# Side-chain changes in a minibinder against uridylate kinase

The target was uridylate kinase from Lactobacillus delbrueckii subsp. bulgaricus.

Target sequence: MSQVKYNRIILKISGEALAGEKGTGIDPTVIKKLAHEIKLVHDMGVQIGVVCGGGNMWRGETGAKLGMERAQADYMGMLATIMNGLALQDGLETAGVQTRLQTSISMRQVAEPYIRRVAISHMEKNRVVIFGGGTGNPYFSTDTTAALRAAEINADVILMAKNGVDGVYTADPNLDPSAKKFAELTQLDMISKGLQVMDRTASSLSMDTHIPLIVFNVNTPGNIKRVVEGENIGTIIRGDK

Starting binder sequence: MTEKDKGKNLLFEYFRKFMEKRPKKSREEFLQFLEDFSILFSMINDGASLEEFKKKWNEAMARI

Predicted structure:
């Protein structure tokens, strides 16, 4: 049996990954599968924090089209991430994984407030922590949340779990048959080559904290386990230092 | 108060009222809540009228 390479992780899951074939909302079958994949890693003793996006329920541009104030649109997005967190918590608890949802927005009957020391304590007790509500401030992405939480809990790695995407390529592989997947990049490589896996705020924070990113396809069963075991199934992005 | 603000407020009210009763809800009721909430949220995304939204909202609230 391989040893785990990463002992404390942040797993970033896009909201779109939770929608399944419907393309919107939350598919309970997808939740069940994802919970099983997380359980495999949890049962290995890996400490896991999860950040979900909200795009399966709330698209950021929708607020502008409806004439909604930007801050109000971002609070709708925060609620969407909390709903995804509740759904995932239910799936994990049903699979026998102790889970805590922490939120950056005070929601007195829904979840604990996010407190760094409490999150770390949960992880040390082998509980999965789900971080909902983004940073609690409008204007910041869930990728920025993932980078921030990773720094705050001293995570070893940020796992960017993509739906149908298995890494970073030299060009769009759907448009260019000669496109090649990078096994490894630096953050400087990303900038100089005009590549992005997260917004620039999130990228800058990840770079400053020296926490590597791994981009991989979450749809293939066992891939979260392979990544935490150190298999090169995606693209790893490190700081230059 | 605009129609979008009223729809948002109703969505938050539905969420809050379900969560107040959540310890007494079965898992099947929770899964139904996830579906109902997602439908209501998508109606806001799609610009549904407040009248259409309230009809669906009343159905969801009746299940609480």
């Amino acid at each position: 049996m391989s040893q785990v390479k990463y002992n404390r992780i942040i797993l970033k899951i896009s909201g779109e990954a939770l929608a399944g074939e419907k393309g919107t909302g939350i598919d309970p079958t997808v939740i069940k599968k994802l919970a099983h994949e997380i359980k495999l890693v949890h049962d290995m003793g890996v400490q896991i924090g999860v950040v979900c996006g909200g795009g399966n329920m709330w698209r950021g541009e929708t607020g502008a089209k409806l004439g909604m104030e930007r801050a109000q649109a971002d609070y709708m997005g925060m609620l969407a991430t909390i709903m995804n967190g509740l759904a995932l918590q239910d799936g994990l608890e049903t699979a026998g994984v102790q889970t805590r949802l922490q939120t950056s927005i005070s929601m007195r009957q829904v979840a604990e407030p996010y407190i760094r020391r409490v999150a770390i304590s949960h992880m040390e007790k082998n509980r999965v922590v789900i971080f909902g509500g983004g940073t609690g401030n409008p204007y910041f992405s869930t990728d920025t949340t993932a980078a921030l939480r990773a720094a705050e809990i001293n995570a070893d790695v940020i796992l960017m779990a993509k739906n149908g995407v298995d890494g970073v390529y030299t060009a769009d592989p759907n448009l260019d048959p000669s496109a090649k997947k990078f096994a490894e990049l630096t953050q400087l490589d990303m900038i100089s080559k005009g590549l992005q896996v997260m917004d620039r705020t999130a990228s800058s924070l990840s770079m400053d904290t020296h926490i590597p990113l791994i981009v991989f396809n979450v749809n293939t069963p066992g891939n979260i386990k392979r990544v935490v075991e150190g298999e090169n199934i995606g693209t790893i992005i490190r700081g230059d230092k | 108060m605009t129609e979008k603000d009223k729809g948002k407020n109703l969505l938050f009210e539905y969420f809050r009222k379900f969560m107040e009763k959540r310890p007494k809800k079965s898992r099947e009721e929770f899964l139904q809540f996830l579906e109902d909430f997602s439908i209501l949220f998508s109606m806001i995304n799609d610009g549904a009228s407040l009248e259409e939204f309230k009809k669906k909202w009343n159905e969801a609230m009746a299940r609480i």

All structures and effects on binding here came from a computer model's assessment of the interface, and none was measured.

## The target helix from Q72 to D90

With K8A introduced in binder helix 1, the predicted affinity for the target rose sharply. The lysine had hydrogen-bonded to target Q72 and rested against M76, and alanine still touched both. Binder N9 now hydrogen-bonded to Q72, while binder D5 reached target M68 and the backbone of E69, although helix 2 gave up contacts with target W58 and T62. The long lysine may have kept this end of helix 1 from settling against the target. This variant became the parent, meaning the best design so far and the base for further changes.

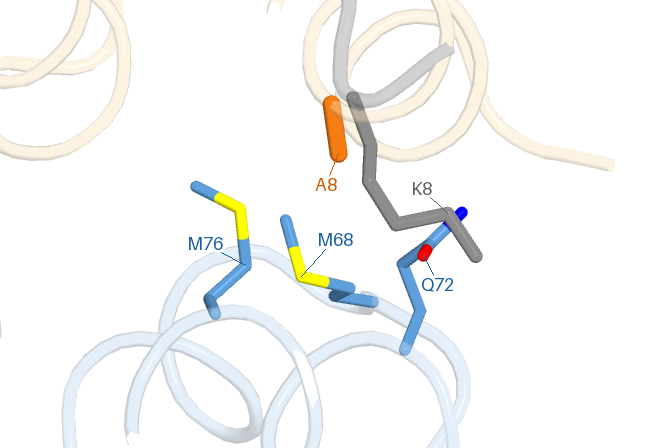
K8A is shown with the old side chain in gray, the new one in orange, and target M68, Q72 and M76 in blue. Here and below, any dashes link polar atoms that lie close in one sampled model; some don't hold up in repeat predictions, and the text doesn't count them.

The model estimated that F30Y, in helix 2, greatly diminished binding. The phenylalanine had lain against target L86 and D90. Tyrosine kept the D90 contact but traded packing on L86 for a hydrogen bond to its backbone, and binder R27 stopped packing against target D90 and T94. Accommodating the hydroxyl probably cost more in fit and desolvation than the new bond returned. The parent kept F30.

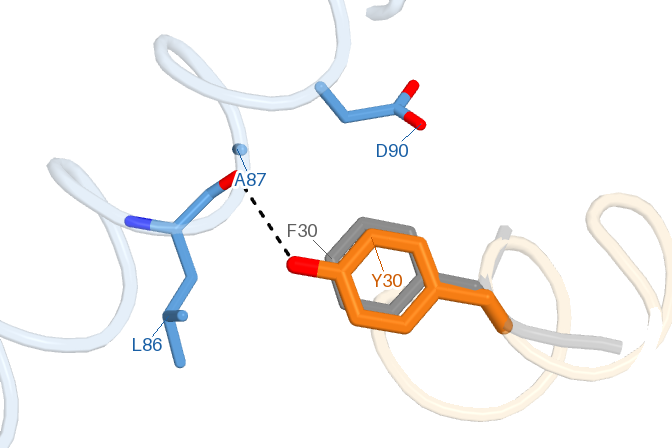
F30Y is shown beside target L86, A87 and D90.

For the binder carrying R22L, in helix 1, the modelled association was strongly disfavored relative to the parent. The arginine had only grazed target L86 and Q89, and the leucine variant could not be placed reliably, so the contacts did not explain the loss. R22 stayed, a reminder that a sparsely connected residue is not necessarily free to change.

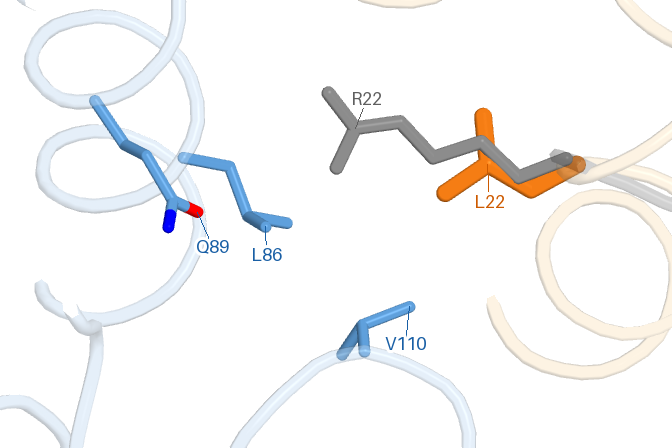
R22L is shown with target L86, Q89 and V110.

Relative to the parent, F12Y in helix 1 was predicted to bind about equally well. Phenylalanine had touched target Y75, M76 and L79, whereas tyrosine touched only Y75. The position apparently tolerated a hydroxyl and some loss of packing, but the change was not carried forward.

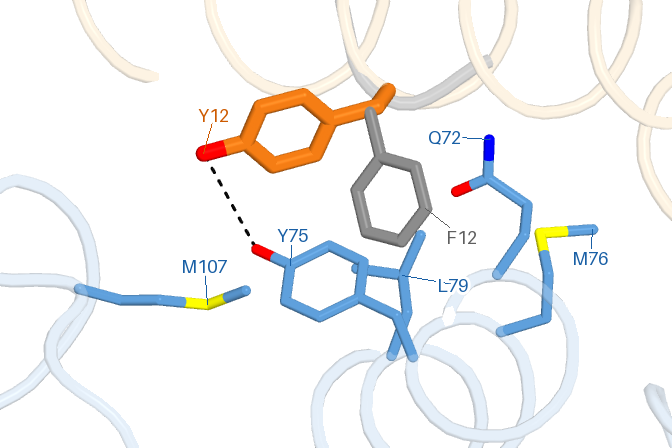
F12Y is shown among target Q72, Y75, M76, L79 and M107.

## The target loops flanking the helix

The computed effect of making R16F and N45E together was favorable. In helix 1, R16 had only brushed target Q109, while phenylalanine lay against M107 and V110, a nonpolar patch suited to an aromatic ring. Its binder neighbor F15 let go of M107.

In helix 2, N45 had touched target W58 and hydrogen-bonded to the backbone of M57. Glutamate kept W58, added contacts with R59 and A64, bonded instead to the backbone of R59 and G60, and formed a salt bridge with R59. Both changes made chemical sense, and this variant alone could not divide the credit. Both entered the parent.

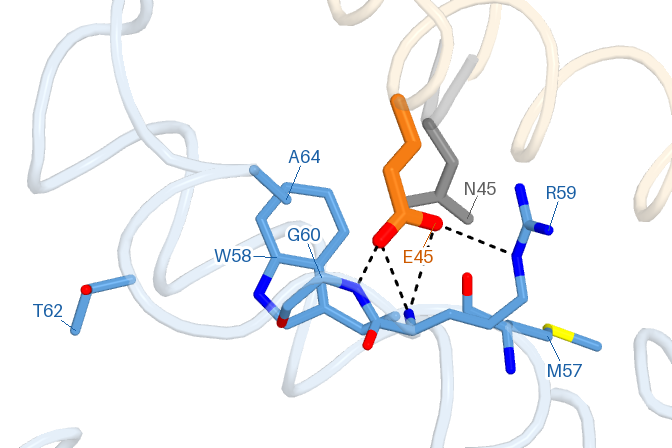
N45E is shown with target M57, W58, R59, G60, T62 and A64.

The computational call for D5V, early in helix 1, was a large loss. The aspartate had sat against target M68 and E69 and hydrogen-bonded to the E69 backbone, while its own backbone bonded to Q72. The valine variant gave no trustworthy pose to compare. Valine's side chain cannot form hydrogen bonds, and its branched shape suits helices poorly, so either property may have contributed. D5 was retained.

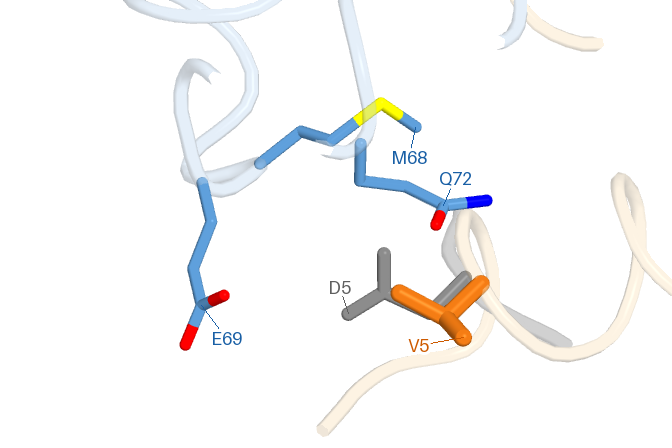
D5V is shown next to target M68, E69 and Q72.

With K4T introduced one position earlier, the predicted affinity held steady. Lysine had touched target M68, and threonine touched both L66 and M68. Other contacts shifted in both directions: binder E45 exchanged its hydrogen bond to target G60 for one to T62, and binder T2 lost its bond to target G67. These trades seemed to cancel, and the parent kept K4.

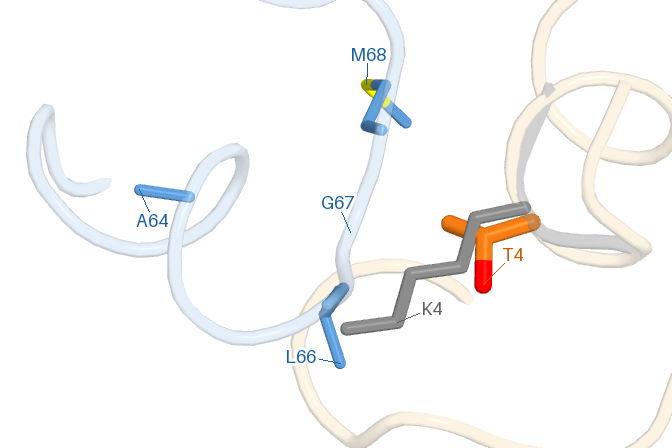
K4T is shown with target A64, L66, G67 and M68.

## The hydrophobic core of the interface

The model estimated that F37M, in helix 2, boosted binding. The phenylalanine had contacted target M57, L79 and M83, and methionine kept only M83. Its neighbors took up the slack, with binder S38 meeting target M57, binder F41 meeting L79 and binder I44 meeting W58. A slimmer, flexible side chain plausibly let the rest of the helix seat better. The gain came even though binder E45 lost its salt bridge and binder F12 drew away from target Q72 and M76. F37M joined the parent.

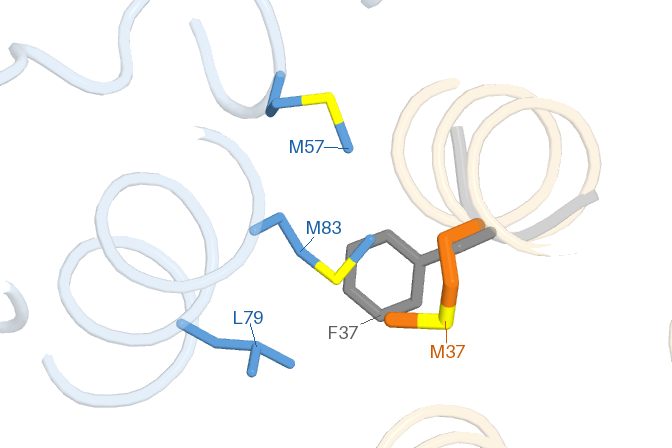
F37M is shown against target M57, L79 and M83.

For the binder carrying F30A and F41I, both in helix 2, the computed association was far less favorable than the parent's. F30 had covered target L86, A87 and D90, and alanine made no lasting contact. F41 had spanned target M57, W58, M76, L79 and A80, of which isoleucine retained only M57 and M76. Binder F15 also slipped off target L86 and V110. Removing both rings likely left the core underfilled, though the damage could not be assigned to either change alone. Neither was kept.

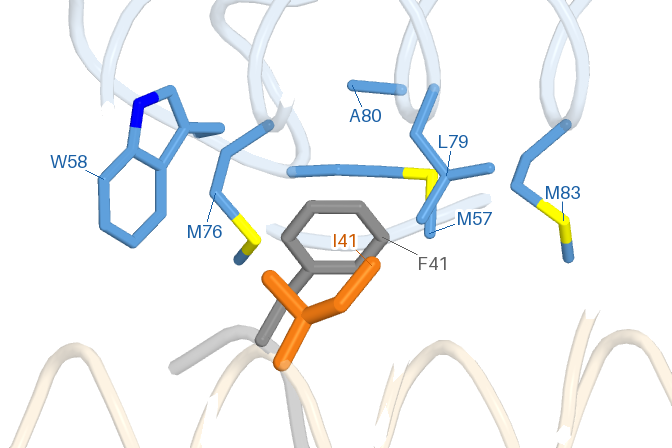
F41I is shown among target M57, W58, M76, L79, A80 and M83.

Relative to the parent, M19K in helix 1 was expected to bind worse. Methionine had bridged target L86 and V110, whereas lysine reached only V110, and binder R27 lost its packing against target T94. Lysine offers a similar length of chain, but its charged tip was probably a poor match for these nonpolar partners. M19 remained.

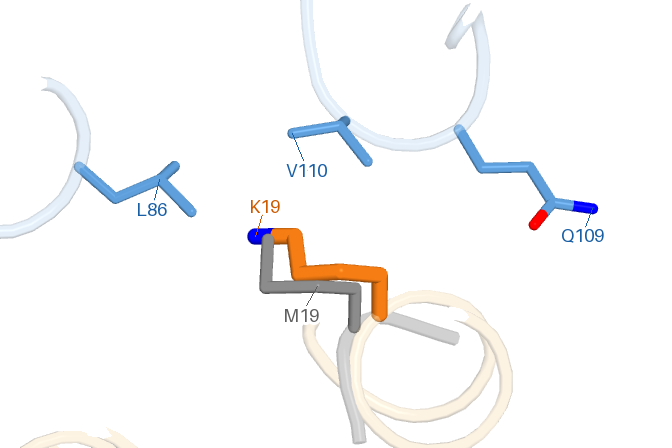
M19K is shown near target L86, Q109 and V110.

The predicted effect of F41W combined with I44L, in helix 2, was unfavorable. Tryptophan kept all of the phenylalanine's partners and added a hydrogen bond to the backbone of target M57. Leucine only skimmed target L66 and M76, where isoleucine had packed against W58 and M76. Binder A8 also lost target M76, and binder S38 lost target M57. The larger ring may have crowded the interface, or leucine may have had the wrong shape, and the pair could not distinguish these explanations. The parent was unchanged.

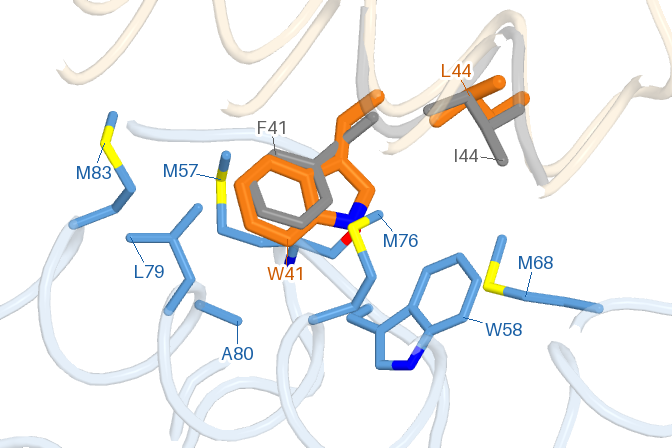
F41W and I44L are shown with target M57, W58, M68, M76, L79, A80 and M83.

## Around target Q72 and the rim

The modelled call for A8L was a loss of binding. Alanine had touched target Q72 and M76, while leucine touched only M76. Binder D5 lost its contact with target M68 and its hydrogen bond to the E69 backbone, the same interactions that had appeared with K8A. Since both lysine and leucine fared worse than alanine, size looked like a better explanation than charge. A8 stayed.

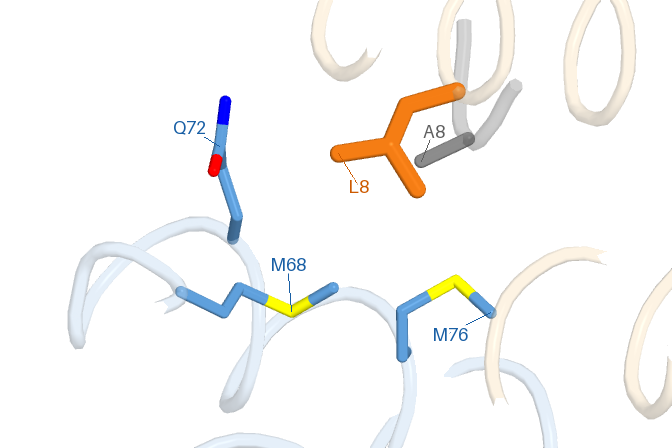
A8L is shown beside target M68, Q72 and M76.

With D5E introduced, the computed affinity stayed about level. Glutamate preserved the contact with target M68 and the hydrogen bond to the E69 backbone, and it packed against Q72 in place of the earlier backbone bond. Either acid sat close to the negative charge of E69. Taken with the valine result, this suggested that accepting a hydrogen bond from the target loop mattered more than exact length. The parent kept D5.

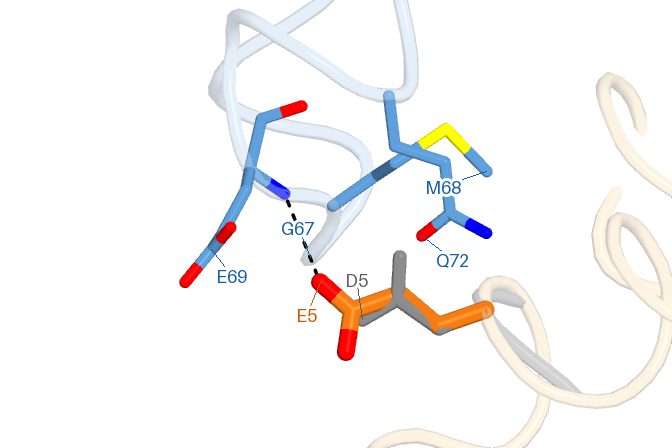
D5E is shown with target G67, M68, E69 and Q72.

The model estimated that F12Y together with F16W left binding essentially unchanged. F12 had touched target Y75 and L79, and this time tyrosine kept both, added Q72 and M76, and hydrogen-bonded to Q72. Tryptophan held the phenylalanine's contacts with target M107 and V110 and extended to Q109. Extra contacts thus brought no evident benefit, and neither change was adopted.

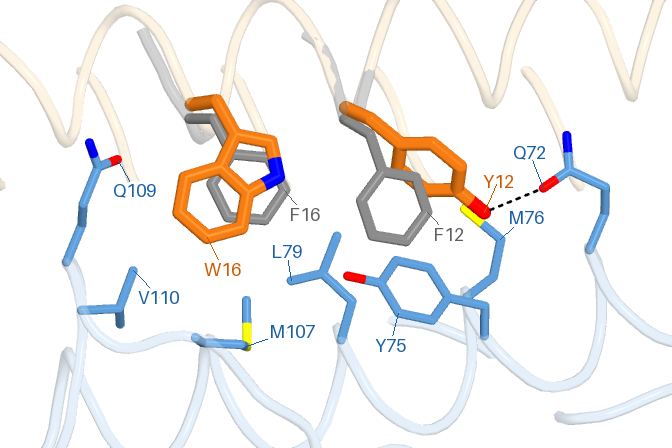
F12Y and F16W are shown with target Q72, Y75, M76, L79, M107, Q109 and V110.

For the binder carrying the reversion E45N, the predicted association was on par with the parent. Both residues lay against target W58 and R59, but asparagine hydrogen-bonded to T62 and the M57 backbone instead of the R59 backbone. This pointed to R16F as the likelier source of the earlier paired gain. The inference was tentative, because E45 had already lost its salt bridge when F37M came in. E45 was retained.

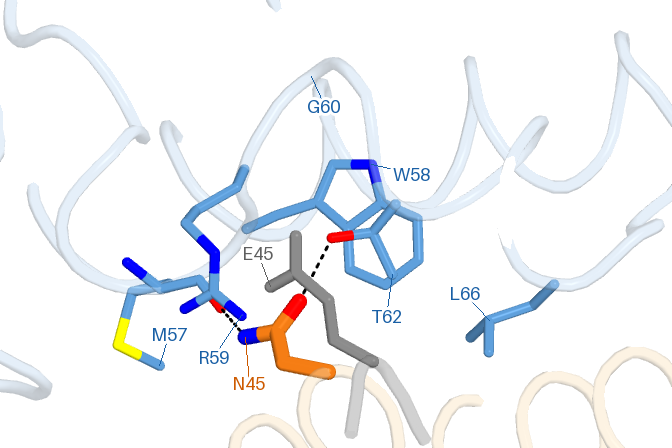
E45N is shown with target M57, W58, R59, G60, T62 and L66.

## The interface as a whole

The best design carried K8A, R16F, F37M and N45E. It was predicted to bind far better than the starting binder, with a confidently modelled interface.

Final binder sequence: MTEKDKGANLLFEYFFKFMEKRPKKSREEFLQFLEDMSILFSMIEDGASLEEFKKKWNEAMARI

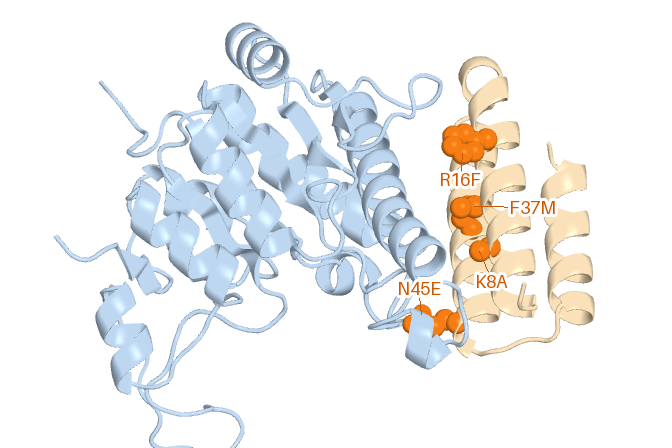
The final complex is shown with the target in pale blue, the binder in pale orange, and the side chains that differ from the start as orange spheres.

The predictions favored a hydrophobic binder face laid along target M76, L79, M83 and L86. On the binder, that meant phenylalanine at 30 and 41, methionine at 19 and 37, and isoleucine at 44, although 41 and 44 were varied only in paired changes. Binder F15, F33 and L34 also lined this face but were never varied. An aromatic residue at 16 suited target M107 and V110, and position 12 accepted phenylalanine or tyrosine.

Toward the edges, the predictions favored a small residue at binder position 8, an acidic one at 5 to engage the target E69 backbone, and arginine at 22, which in the final model joined binder R27 in forming salt bridges with target D90. Binder positions 4 and 45 tolerated the polar alternatives tried. The choices to avoid, by the same predictions, were bulk at 8, valine at 5, lysine at 19, leucine at 22, a hydroxyl on the ring at 30, shrinking 30 and 41 together, and pairing tryptophan at 41 with leucine at 44.